The target is a heme-binding protein from Pseudomonadota.

Target sequence: MKTLLPLTLLAASLPALAAQPDILPVKQIGLELARDIAMASVEACRKDGYNVSAVVIDRAGNLQVAMRDSLAARHTLEIAERKAGMAVMSGSDSGEFRATRADIRPELNPINGLIVMDGALPIRAAGSLIGAVGVSGAPGGDKDRACAAAALSKVEERLEFAM

Starting nanobody, numbered sequentially along the chain: QVQLQESGGGLVQAGGSLRLSCAVSGSTSNIFSLDWYRQAPGKQRELVASLIFDIETDYADSVKGRFTITRDNAKNTVYLQMNSLKPEDTAVYYCHAQKFLGPRSFKSVNYWGQGTQVTVSS

A model of the two together, with the target as the first chain:
């Protein structure tokens, strides 16, 4: 009698781990925050004399905002978007990913929306990945990343207190 | 098809310089990147330097400030200028090209040269 009651309670809790709900909620970055991050990235690079493109993609890797400073080279938009793609896919700084996985660059770079290069950062709101920002056009991917980092610092409170 | 032929490898003393060349021929439209990789015995092949869309460069941290990738479009040749060479730079160096099959295609092809040996003695 006493052993059947605990086993019944334990057995009832285990099967739920095997299935996801049919509909999953996900957090997505809003347009105005994405716009402000992209613009702040361009502005941060301008302060150092660099003409760049800044691109924000959402959690799914879809283009949300693209900005090319007037004198930035044509292809910097595509490079920035693909850098951001690496940051969303890996969930990490694209430069950190490059440092650890340069060996698979030939396999990843052909994939539309990816490039194994420094210059992009994930965007997190209260720990949740909501997108990424990529920058291209500064003289080195580390300088591109610094512009993105300055932009994220500028919106830090909006990311911390997002609900 | 893209053909890649490396040259300029050899033996050099530590602290010295060497310039590698890669002649690029064949169908060169839609090239996304031209790159240098290296592989030391018993190690994984690693990316050394990249030239992307002929405008953006990227370097491994271990060579940044010492190596420079450039292209001479008139000669269809990509160079790796290697300065302040160290024994750790000893490897076979490979020229590499990545070419997309069309605009915004997620399909591409990779082309590799046969490699050139660089040996840096202490």
């Amino acid at each position: 009698m006493k052993t059947l009651l605990p086993l019944t309670l334990l057995a009832a809790s285990l099967p739920a781990l095997a299935a996801q709900p049919d509909i999953l909620p996900v957090k997505q970055i809003g347009l105005e925050l994405a716009r402000d991050i992209a613009m702040a990235s361009v502005e941060a690079c301008r302060k150092d004399g660099y003409n760049v493109s800044a691109v924000v993609i959402d959690r799914a890797g879809n283009l949300q905002v693209a900005m090319r400073d007037s004198l930035a080279a044509r292809h910097t938009l595509e490079i920035a978007e693909r850098k951001a793609g690496m940051a969303v896919m890996s969930g990490s700084d694209s430069g950190e990913f490059r440092a650890t996985r340069a060996d698979i660059r030939p396999e990843l770079n052909p994939i539309n929306g990816l490039i194994v290069m420094d210059g992009a950062l994930p965007i997190r709101a209260a720990g949740s990945l909501i997108g990424a920002v990529g920058v291209s056009g500064a003289p080195g991917g580390d300088k591109d990343r610094a512009c993105a980092a300055a932009a994220l610092s500028k919106v830090e409170e909006r990311l911390e207190f997002a609900m | 098809q893209v053909q890649l032929q490396e040259s300029g490898g050899g033996l050099v003393q530590a602290g010295g310089s060497l310039r590698l060349s890669c002649a690029v021929s064949g169908s060169t439209s839609n090239i996304f990147s031209l790159d240098w990789y290296r592989q030391a015995p018993g190690k994984q092949r690693e990316l050394v330097a990249s030239l992307i869309f002929d405008i953006e460069t990227d370097y491994a941290d271990s060579v940044k400030g010492r190596f420079t990738i450039t292209r001479d479009n008139a000669k269809n040749t990509v160079y790796l200028q290697m300065n302040s060479l160290k024994p750790e730079d000893t490897a076979v160096y490979y020229c590499h090209a990545q070419k997309f099959l069309g605009p915004r295609s997620f399909k591409s092809v990779n082309y590799w040269g046969q490699g050139t040996q660089v040996t840096v003695s202490s």

All structures and outcomes below come from a structural model, so treat them as predictions that have not been checked by measurement.

Against the target, p.Ser50Gly + p.Phe106Tyr makes for a better predicted binder. The starting nanobody has no reliable docked position, so there are no old contacts to compare. In the mutant, Gly50 in CDR2 just grazes target Arg105, while Tyr106 in CDR3 rests against target Asn112 and hydrogen bonds to it. The added hydroxyl plausibly suits that polar amide, though either change could be responsible. This mutant becomes the parent.

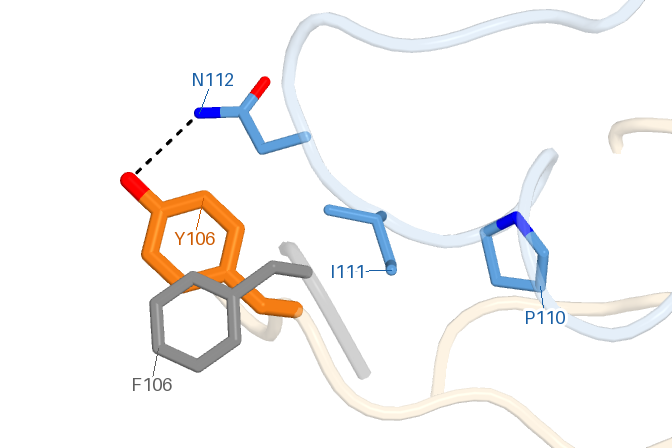
Binder p.Phe106Tyr beside target Pro110, Ile111 and Asn112, with the old side chain gray, the new one orange and target residues blue. These views use one predicted model apiece and draw its polar contacts as dashes; the text counts only contacts that most of the models share.

If the binder takes on p.Val109Glu + p.Asn110Ser in CDR3, its engagement with the target is predicted to improve. Binder position 109 has no consistent contact before or after, and Ser110 gives up the light touch that Asn110 has on target Pro106. The contacts don't explain the gain. Both changes carry forward.

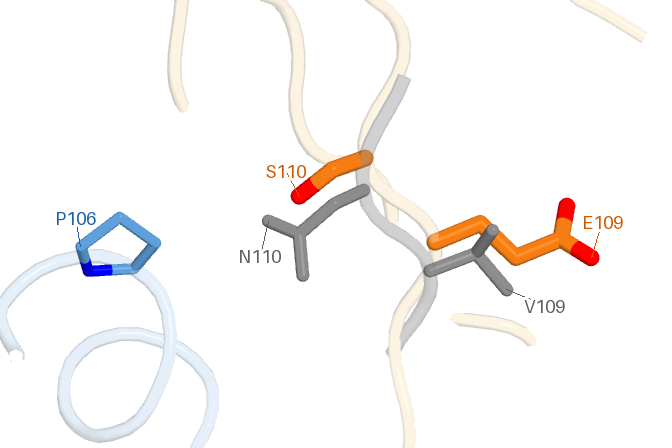
Binder p.Asn110Ser and p.Val109Glu, shown with target Pro106.

Next comes p.Phe53Leu + p.Asp58Asn in CDR2, and modelled binding is greatly diminished. In the parent, Phe53 lies against target His75, Glu78 and Ile79, while Asp58 forms salt bridges with target Arg98 and Arg105 and touches Met117. The mutant cannot be placed reliably. Asparagine keeps aspartate's shape but drops its charge, making the loss of those bridges a reasonable suspect. The parent stays.

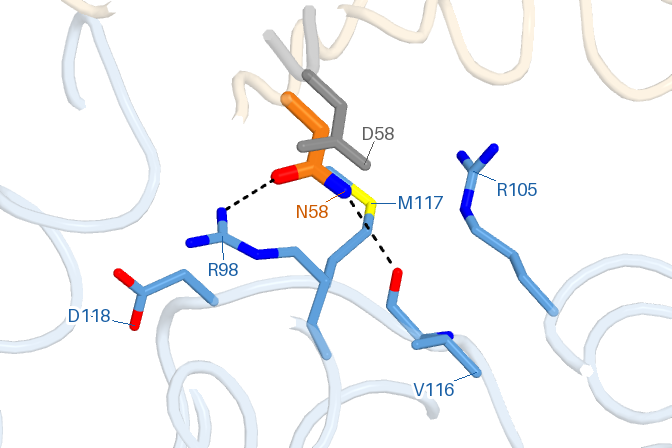
Binder p.Asp58Asn among target Arg98, Arg105, Val116, Met117 and Asp118.

Introducing p.Lys99Arg + p.Ser108Gly into CDR3 increases predicted affinity. Neither lysine nor arginine at binder position 99 holds a lasting contact, and Gly108 only brushes target Pro110, which Ser108 sits against. Meanwhile, binder Phe100 gains contact with target Arg82. Perhaps glycine's flexibility lets the loop settle differently. This is the new parent.

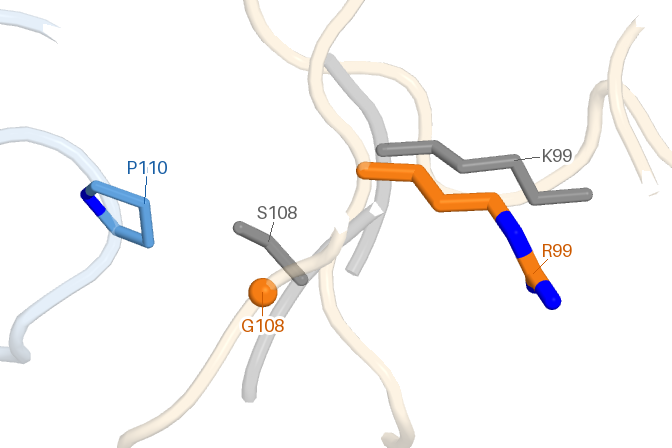
Binder p.Ser108Gly and p.Lys99Arg, shown with target Pro110.

Relative to the parent, p.Phe53Ser + p.Gln98Met is expected to make a better binder. Of the target residues that binder Phe53 touches, Ser53 keeps only His75, so the ring appears dispensable. In CDR3, Gln98 contacts target Pro106 and Pro110 and hydrogen bonds to the Pro106 backbone, whereas Met98 lies against target Asn109 and Pro110. Binder Phe32 also shifts from those last two residues to target Glu78, Arg82 and Ile115. The gain may come from this repacking, and both changes are kept.

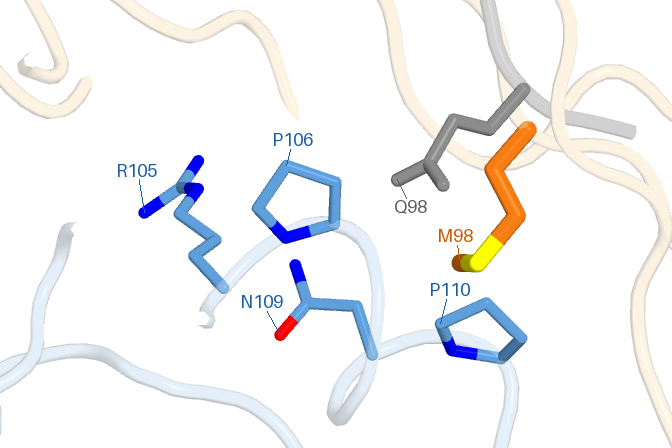
Binder p.Gln98Met near target Arg105, Pro106, Asn109 and Pro110.

Following p.Phe32Pro + p.Asp58Met, computed affinity falls steeply, and the model finds no convincing arrangement. Proline removes the CDR1 ring that covers target Glu78, Arg82 and Ile115, and it constrains the backbone. Methionine offers no charge to the target arginines paired with binder Asp58. Either could account for the drop, and neither is kept.

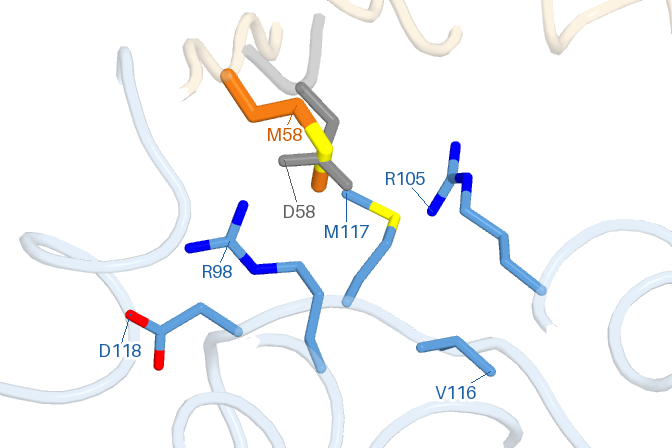
Binder p.Asp58Met with target Arg98, Arg105, Val116, Met117 and Asp118.

The pair p.Ile52Leu + p.Phe100Ile makes for a worse predicted binder. In CDR2, Ile52 fits against a hydrophobic patch of target Ile79, Ile115 and Met117, and Leu52 loses Ile79. In CDR3, Phe100 rests on target Arg82 and Pro110, while Ile100 only skims Glu78 and Arg82. Leucine is the same size as isoleucine but branches farther out, so shape may matter at this patch. The parent is retained.

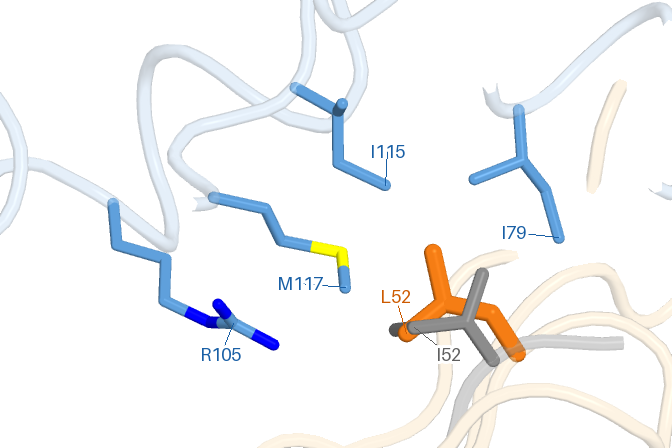
Binder p.Ile52Leu beside target Ile79, Arg105, Ile115 and Met117.

If the binder takes on p.Ile55Val + p.Ser110Tyr, its engagement will likely be impaired. Ile55 in CDR2 spans target Ala73, His75, Thr76 and Ile79, but the shorter valine reaches only Ala73. Binder Tyr110 leans on target Pro110, where serine only grazes Pro106 and Pro110. The nanobody's framework also loses Tyr37's packing on target Arg105 and Arg45's salt bridge to target Glu107. These losses seem to outweigh the new contact, and the mutant is dropped.

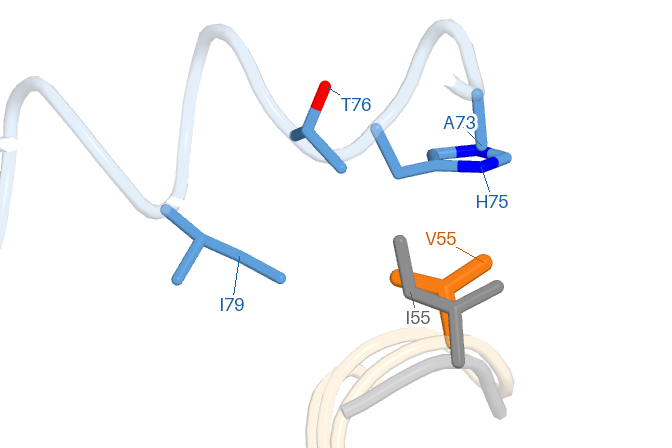
Binder p.Ile55Val next to target Ala73, His75, Thr76 and Ile79.

Here the changes are p.Asp35Gln + p.Tyr106Thr, and predicted binding is sharply diminished. Asp35 in CDR1 forms a salt bridge with target Arg105, whereas neutral Gln35 merely brushes target Asn109. Binder Tyr106 has only light contact with target Pro110 and Asn112 in this parent, and Thr106 makes a backbone hydrogen bond to Asn112. Binder Tyr37 loses its hydrogen bond and packing with target Arg105, and binder Arg45 loses target Glu107. The weakened hold on Arg105 looks the likelier cause. The parent stands.

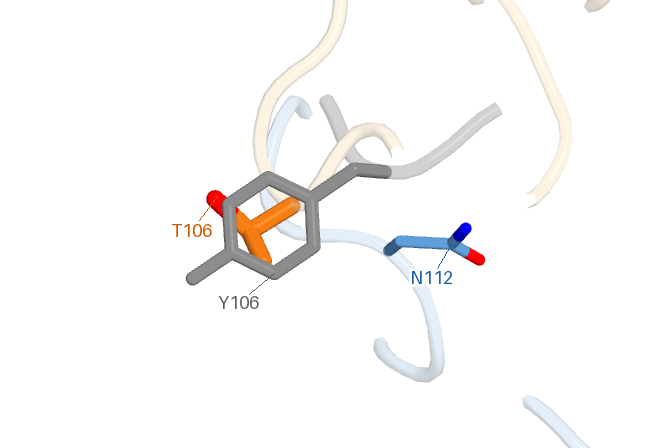
Binder p.Tyr106Thr with target Asn112.

Introducing p.Asp35Tyr + p.Phe100Tyr greatly decreases modelled affinity. Binder Tyr35 trades the salt bridge to target Arg105 for a hydrogen bond to target Asn109. Binder Tyr100 still lies on target Arg82, now hydrogen bonds to it and to the Pro110 backbone, and reaches Asn112. However, binder Tyr37 again lets go of target Arg105, and binder Phe32 loses target Ile115. Extra hydrogen bonds apparently cannot make up for the lost charge pair and packing, so neither change is kept.

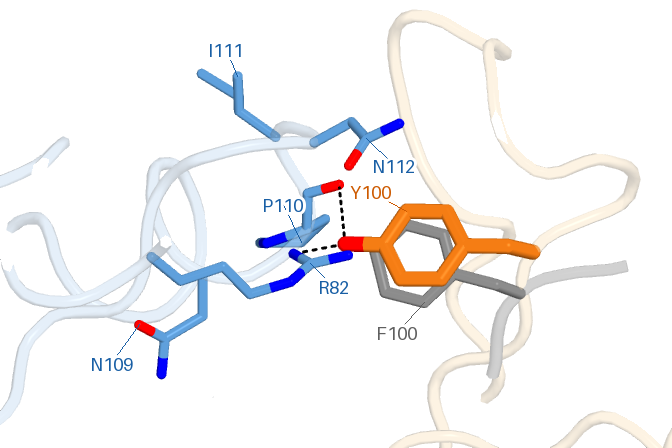
Binder p.Phe100Tyr among target Arg82, Asn109, Pro110, Ile111 and Asn112.

Compared with the parent, p.Asp35Arg + p.Ile52Arg gives a far poorer predicted binder, with no dependable docking. In the parent's arrangement, binder Arg35 would face target Arg105 with a like charge, and binder Arg52 would bring a long, charged side chain to the hydrophobic patch. Both are plausible clashes, and the mutant is set aside.

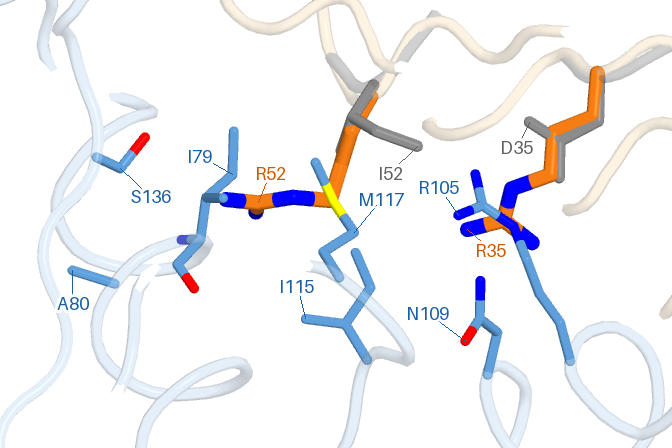
Binder p.Ile52Arg and p.Asp35Arg, overlaid on the parent's pose, with target Ile79, Arg105, Asn109, Ile115 and Met117.

After p.Glu56Lys + p.Gly108Leu, expected affinity drops heavily, and the binder's position becomes uncertain. Glu56 in CDR2 lies on target Ile79 and Met117, forms a salt bridge with Lys83 and hydrogen bonds to Ser136. It also sits near target Asp144, so lysine could relieve one repulsion, but would create another with Lys83. Binder Gly108 shares a backbone hydrogen bond with target Pro110, which leucine's bulk might disturb. The parent remains.

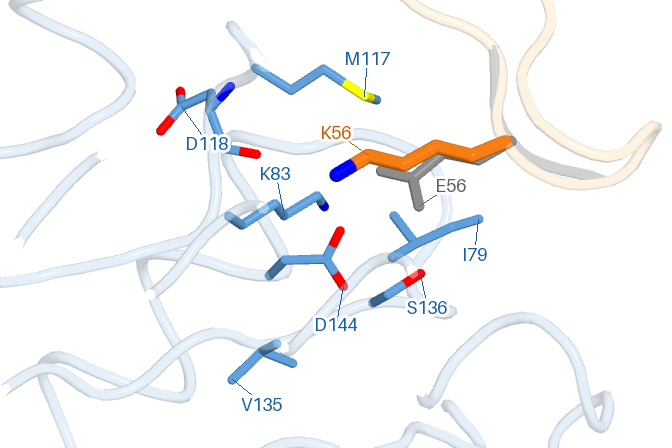
Binder p.Glu56Lys, overlaid on the parent's pose, with target Ile79, Lys83, Met117, Ser136 and Asp144.

Against the target, p.Phe32Tyr + p.Ile52Met makes for a much worse predicted binder, and no trustworthy complex emerges. Tyrosine adds a hydroxyl to the ring that meets target Glu78, Arg82 and Ile115. Methionine puts a longer, flexible chain on target Ile79, Ile115 and Met117. These neighbouring sites may have little spare room, though the two effects can't be separated. Both changes are discarded.

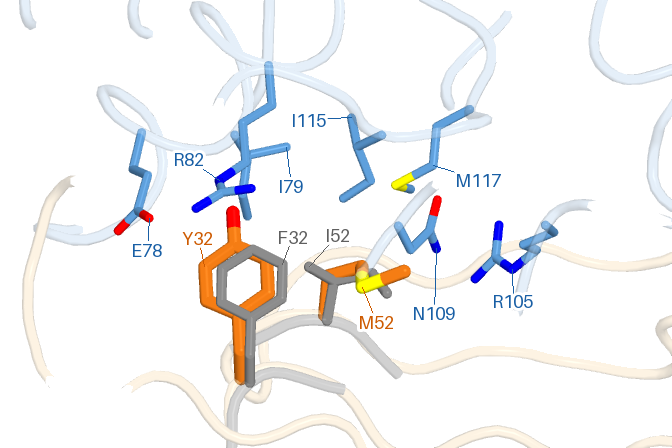
Binder p.Ile52Met and p.Phe32Tyr near target Glu78, Ile79, Arg82, Ile115 and Met117.

With p.Ile55Met + p.Tyr59Trp in CDR2, engagement will likely be severely impaired. Like valine, binder Met55 keeps only target Ala73, suggesting that isoleucine's particular shape counts here. Binder Trp59 retains tyrosine's backbone hydrogen bond to target Arg98, while binder Arg45 loses its salt bridge to target Glu107. The parent is unchanged.

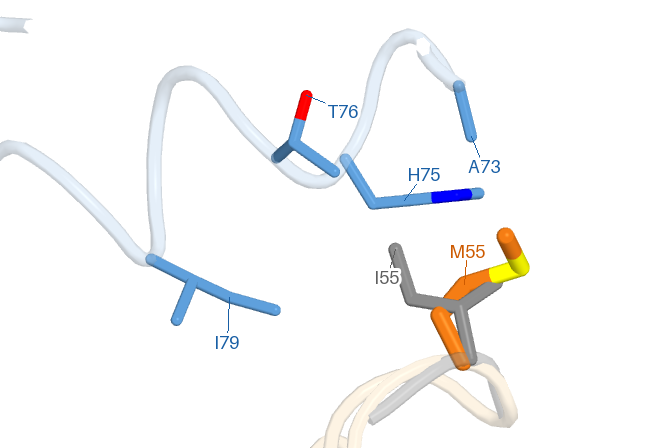
Binder p.Ile55Met beside target Ala73, His75, Thr76 and Ile79.

Now take p.Asp58Glu + p.Met98Phe. Computed binding is strongly diminished, and the model cannot settle on a placement. Glutamate keeps the charge that pairs with target Arg98 and Arg105 but adds a carbon to its reach. Phenylalanine puts a rigid ring where methionine meets target Asn109 and Pro110. This mutant alone can't tell us which matters, and it is not kept.

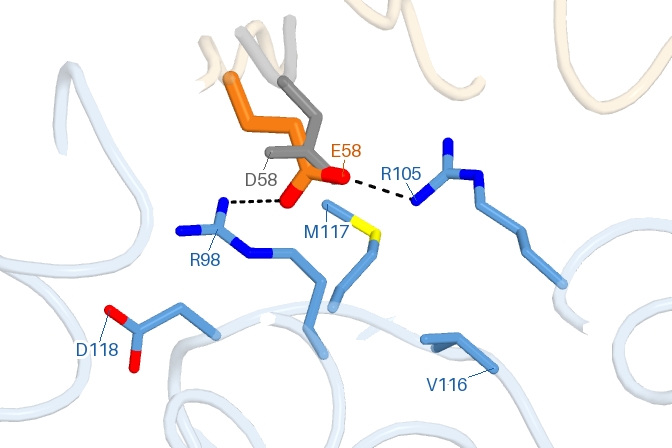
Binder p.Asp58Glu amid target Arg98, Arg105, Val116, Met117 and Asp118.

Introducing p.Ile52Val + p.Phe100Val raises predicted affinity. Binder Val52 keeps all of isoleucine's partners, target Ile79, Ile115 and Met117, so a compact side chain branched near the backbone seems to suit the patch. Binder Val100 loses target Pro110 and only grazes Arg82. Binder Phe32 also loses target Ile115, and binder Tyr37 loses its hydrogen bond to target Arg105. The contacts leave the gain unexplained, but this mutant becomes the parent.

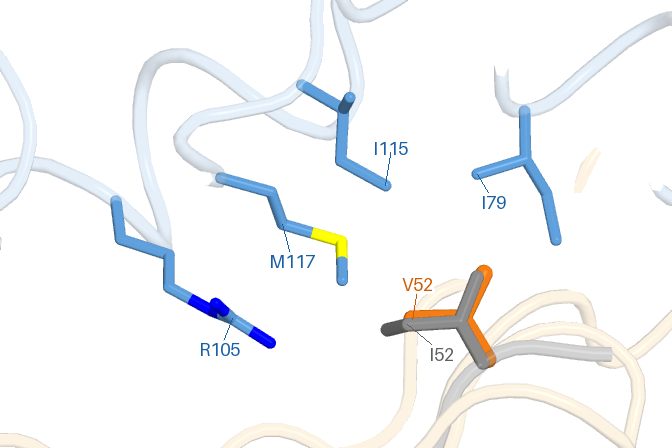
Binder p.Ile52Val beside target Ile79, Arg105, Ile115 and Met117.

Relative to this parent, p.Asp58Glu + p.Val100Leu makes a far poorer binder in the model. Binder Glu58 keeps target Arg105 and Met117 but loses both the salt bridge and the packing with target Arg98. Binder Leu100, like valine, has only glancing contacts, here with target Glu78 and Arg82. Binder Tyr37 regains its hydrogen bond to target Arg105, while binder Met98 loses target Asn109. Aspartate's shorter reach may be what lets it engage both arginines. The parent stays.

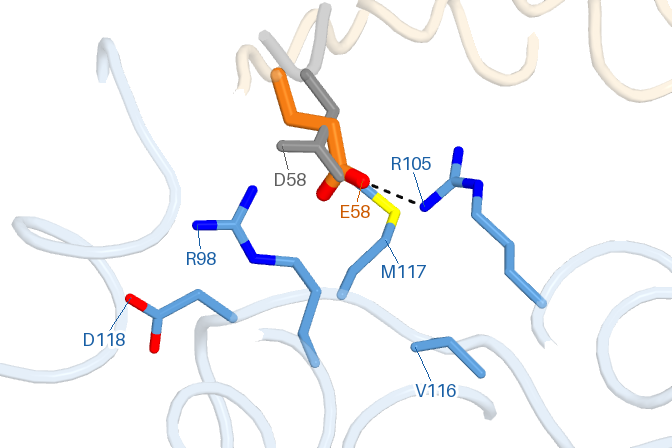
Binder p.Asp58Glu shown against target Arg98, Arg105, Val116, Met117 and Asp118.

Following p.Met98Phe + p.Ser105Thr in CDR3, predicted affinity is roughly maintained. Binder Phe98 covers target Asn109 and Pro110 as methionine does, and binder Thr105 keeps serine's backbone hydrogen bond to target Asn112. Binder Tyr37 also recovers its hydrogen bond to target Arg105. Since the ring is tolerated here, p.Asp58Glu is the likelier culprit in their earlier pairing, although that involves a different parent. With no clear gain, neither change is adopted.

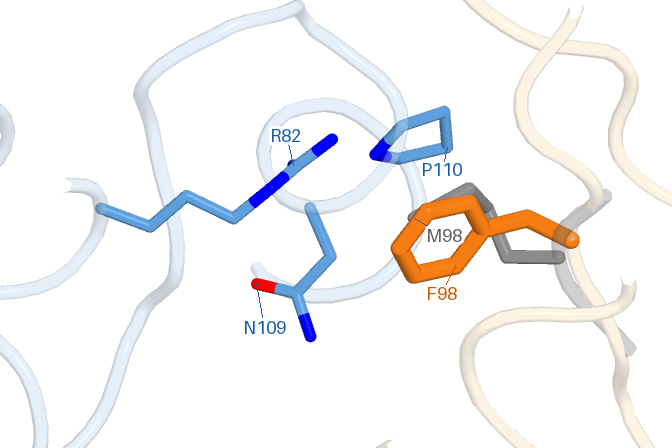
Binder p.Met98Phe near target Arg82, Asn109 and Pro110.

The best design overall carries p.Ser50Gly + p.Ile52Val + p.Phe53Ser + p.Gln98Met + p.Lys99Arg + p.Phe100Val + p.Phe106Tyr + p.Ser108Gly + p.Val109Glu + p.Asn110Ser. It is predicted to bind far better than the start, with a confidently modelled interface.

Final sequence: QVQLQESGGGLVQAGGSLRLSCAVSGSTSNIFSLDWYRQAPGKQRELVAGLVSDIETDYADSVKGRFTITRDNAKNTVYLQMNSLKPEDTAVYYCHAMRVLGPRSYKGESYWGQGTQVTVSS

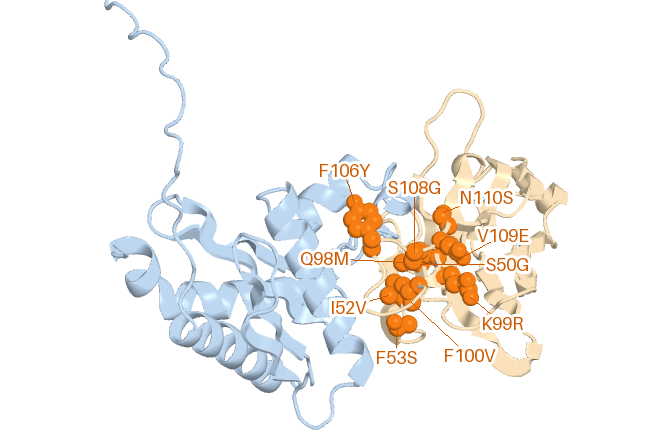
The whole final complex, with the target pale blue, the binder pale orange and side chains that differ from the start as orange spheres.

So what does this target want? Every mutant pairs two changes, so each preference is an inference, but the predictions most consistently favor acids facing its basic residues. That means binder Asp35 at target Arg105, binder Asp58 between target Arg98 and Arg105, and, on less evidence, binder Glu56 at target Lys83.

They also favor closely fitted hydrophobic side chains: binder Val52 on target Ile79, Ile115 and Met117, binder Ile55 across target Ala73, His75, Thr76 and Ile79, and binder Phe32 on target Glu78 and Arg82. Small residues suffice at binder positions 53 and 100, and position 98 accepts methionine or phenylalanine.

The binder's CDR3 holds target Pro110 and Asn112 largely through backbone hydrogen bonds from Ser105, Tyr106 and Gly108. In its framework, Tyr37, Leu47 and Trp112 together cover target Arg105 and Pro106, while Arg45 pairs with target Glu107.

The predictions argue against neutralizing or reversing the binder's interface acids, lengthening Asp58 even to glutamate, putting longer or differently branched side chains at position 52, or replacing Ile55 with valine or methionine.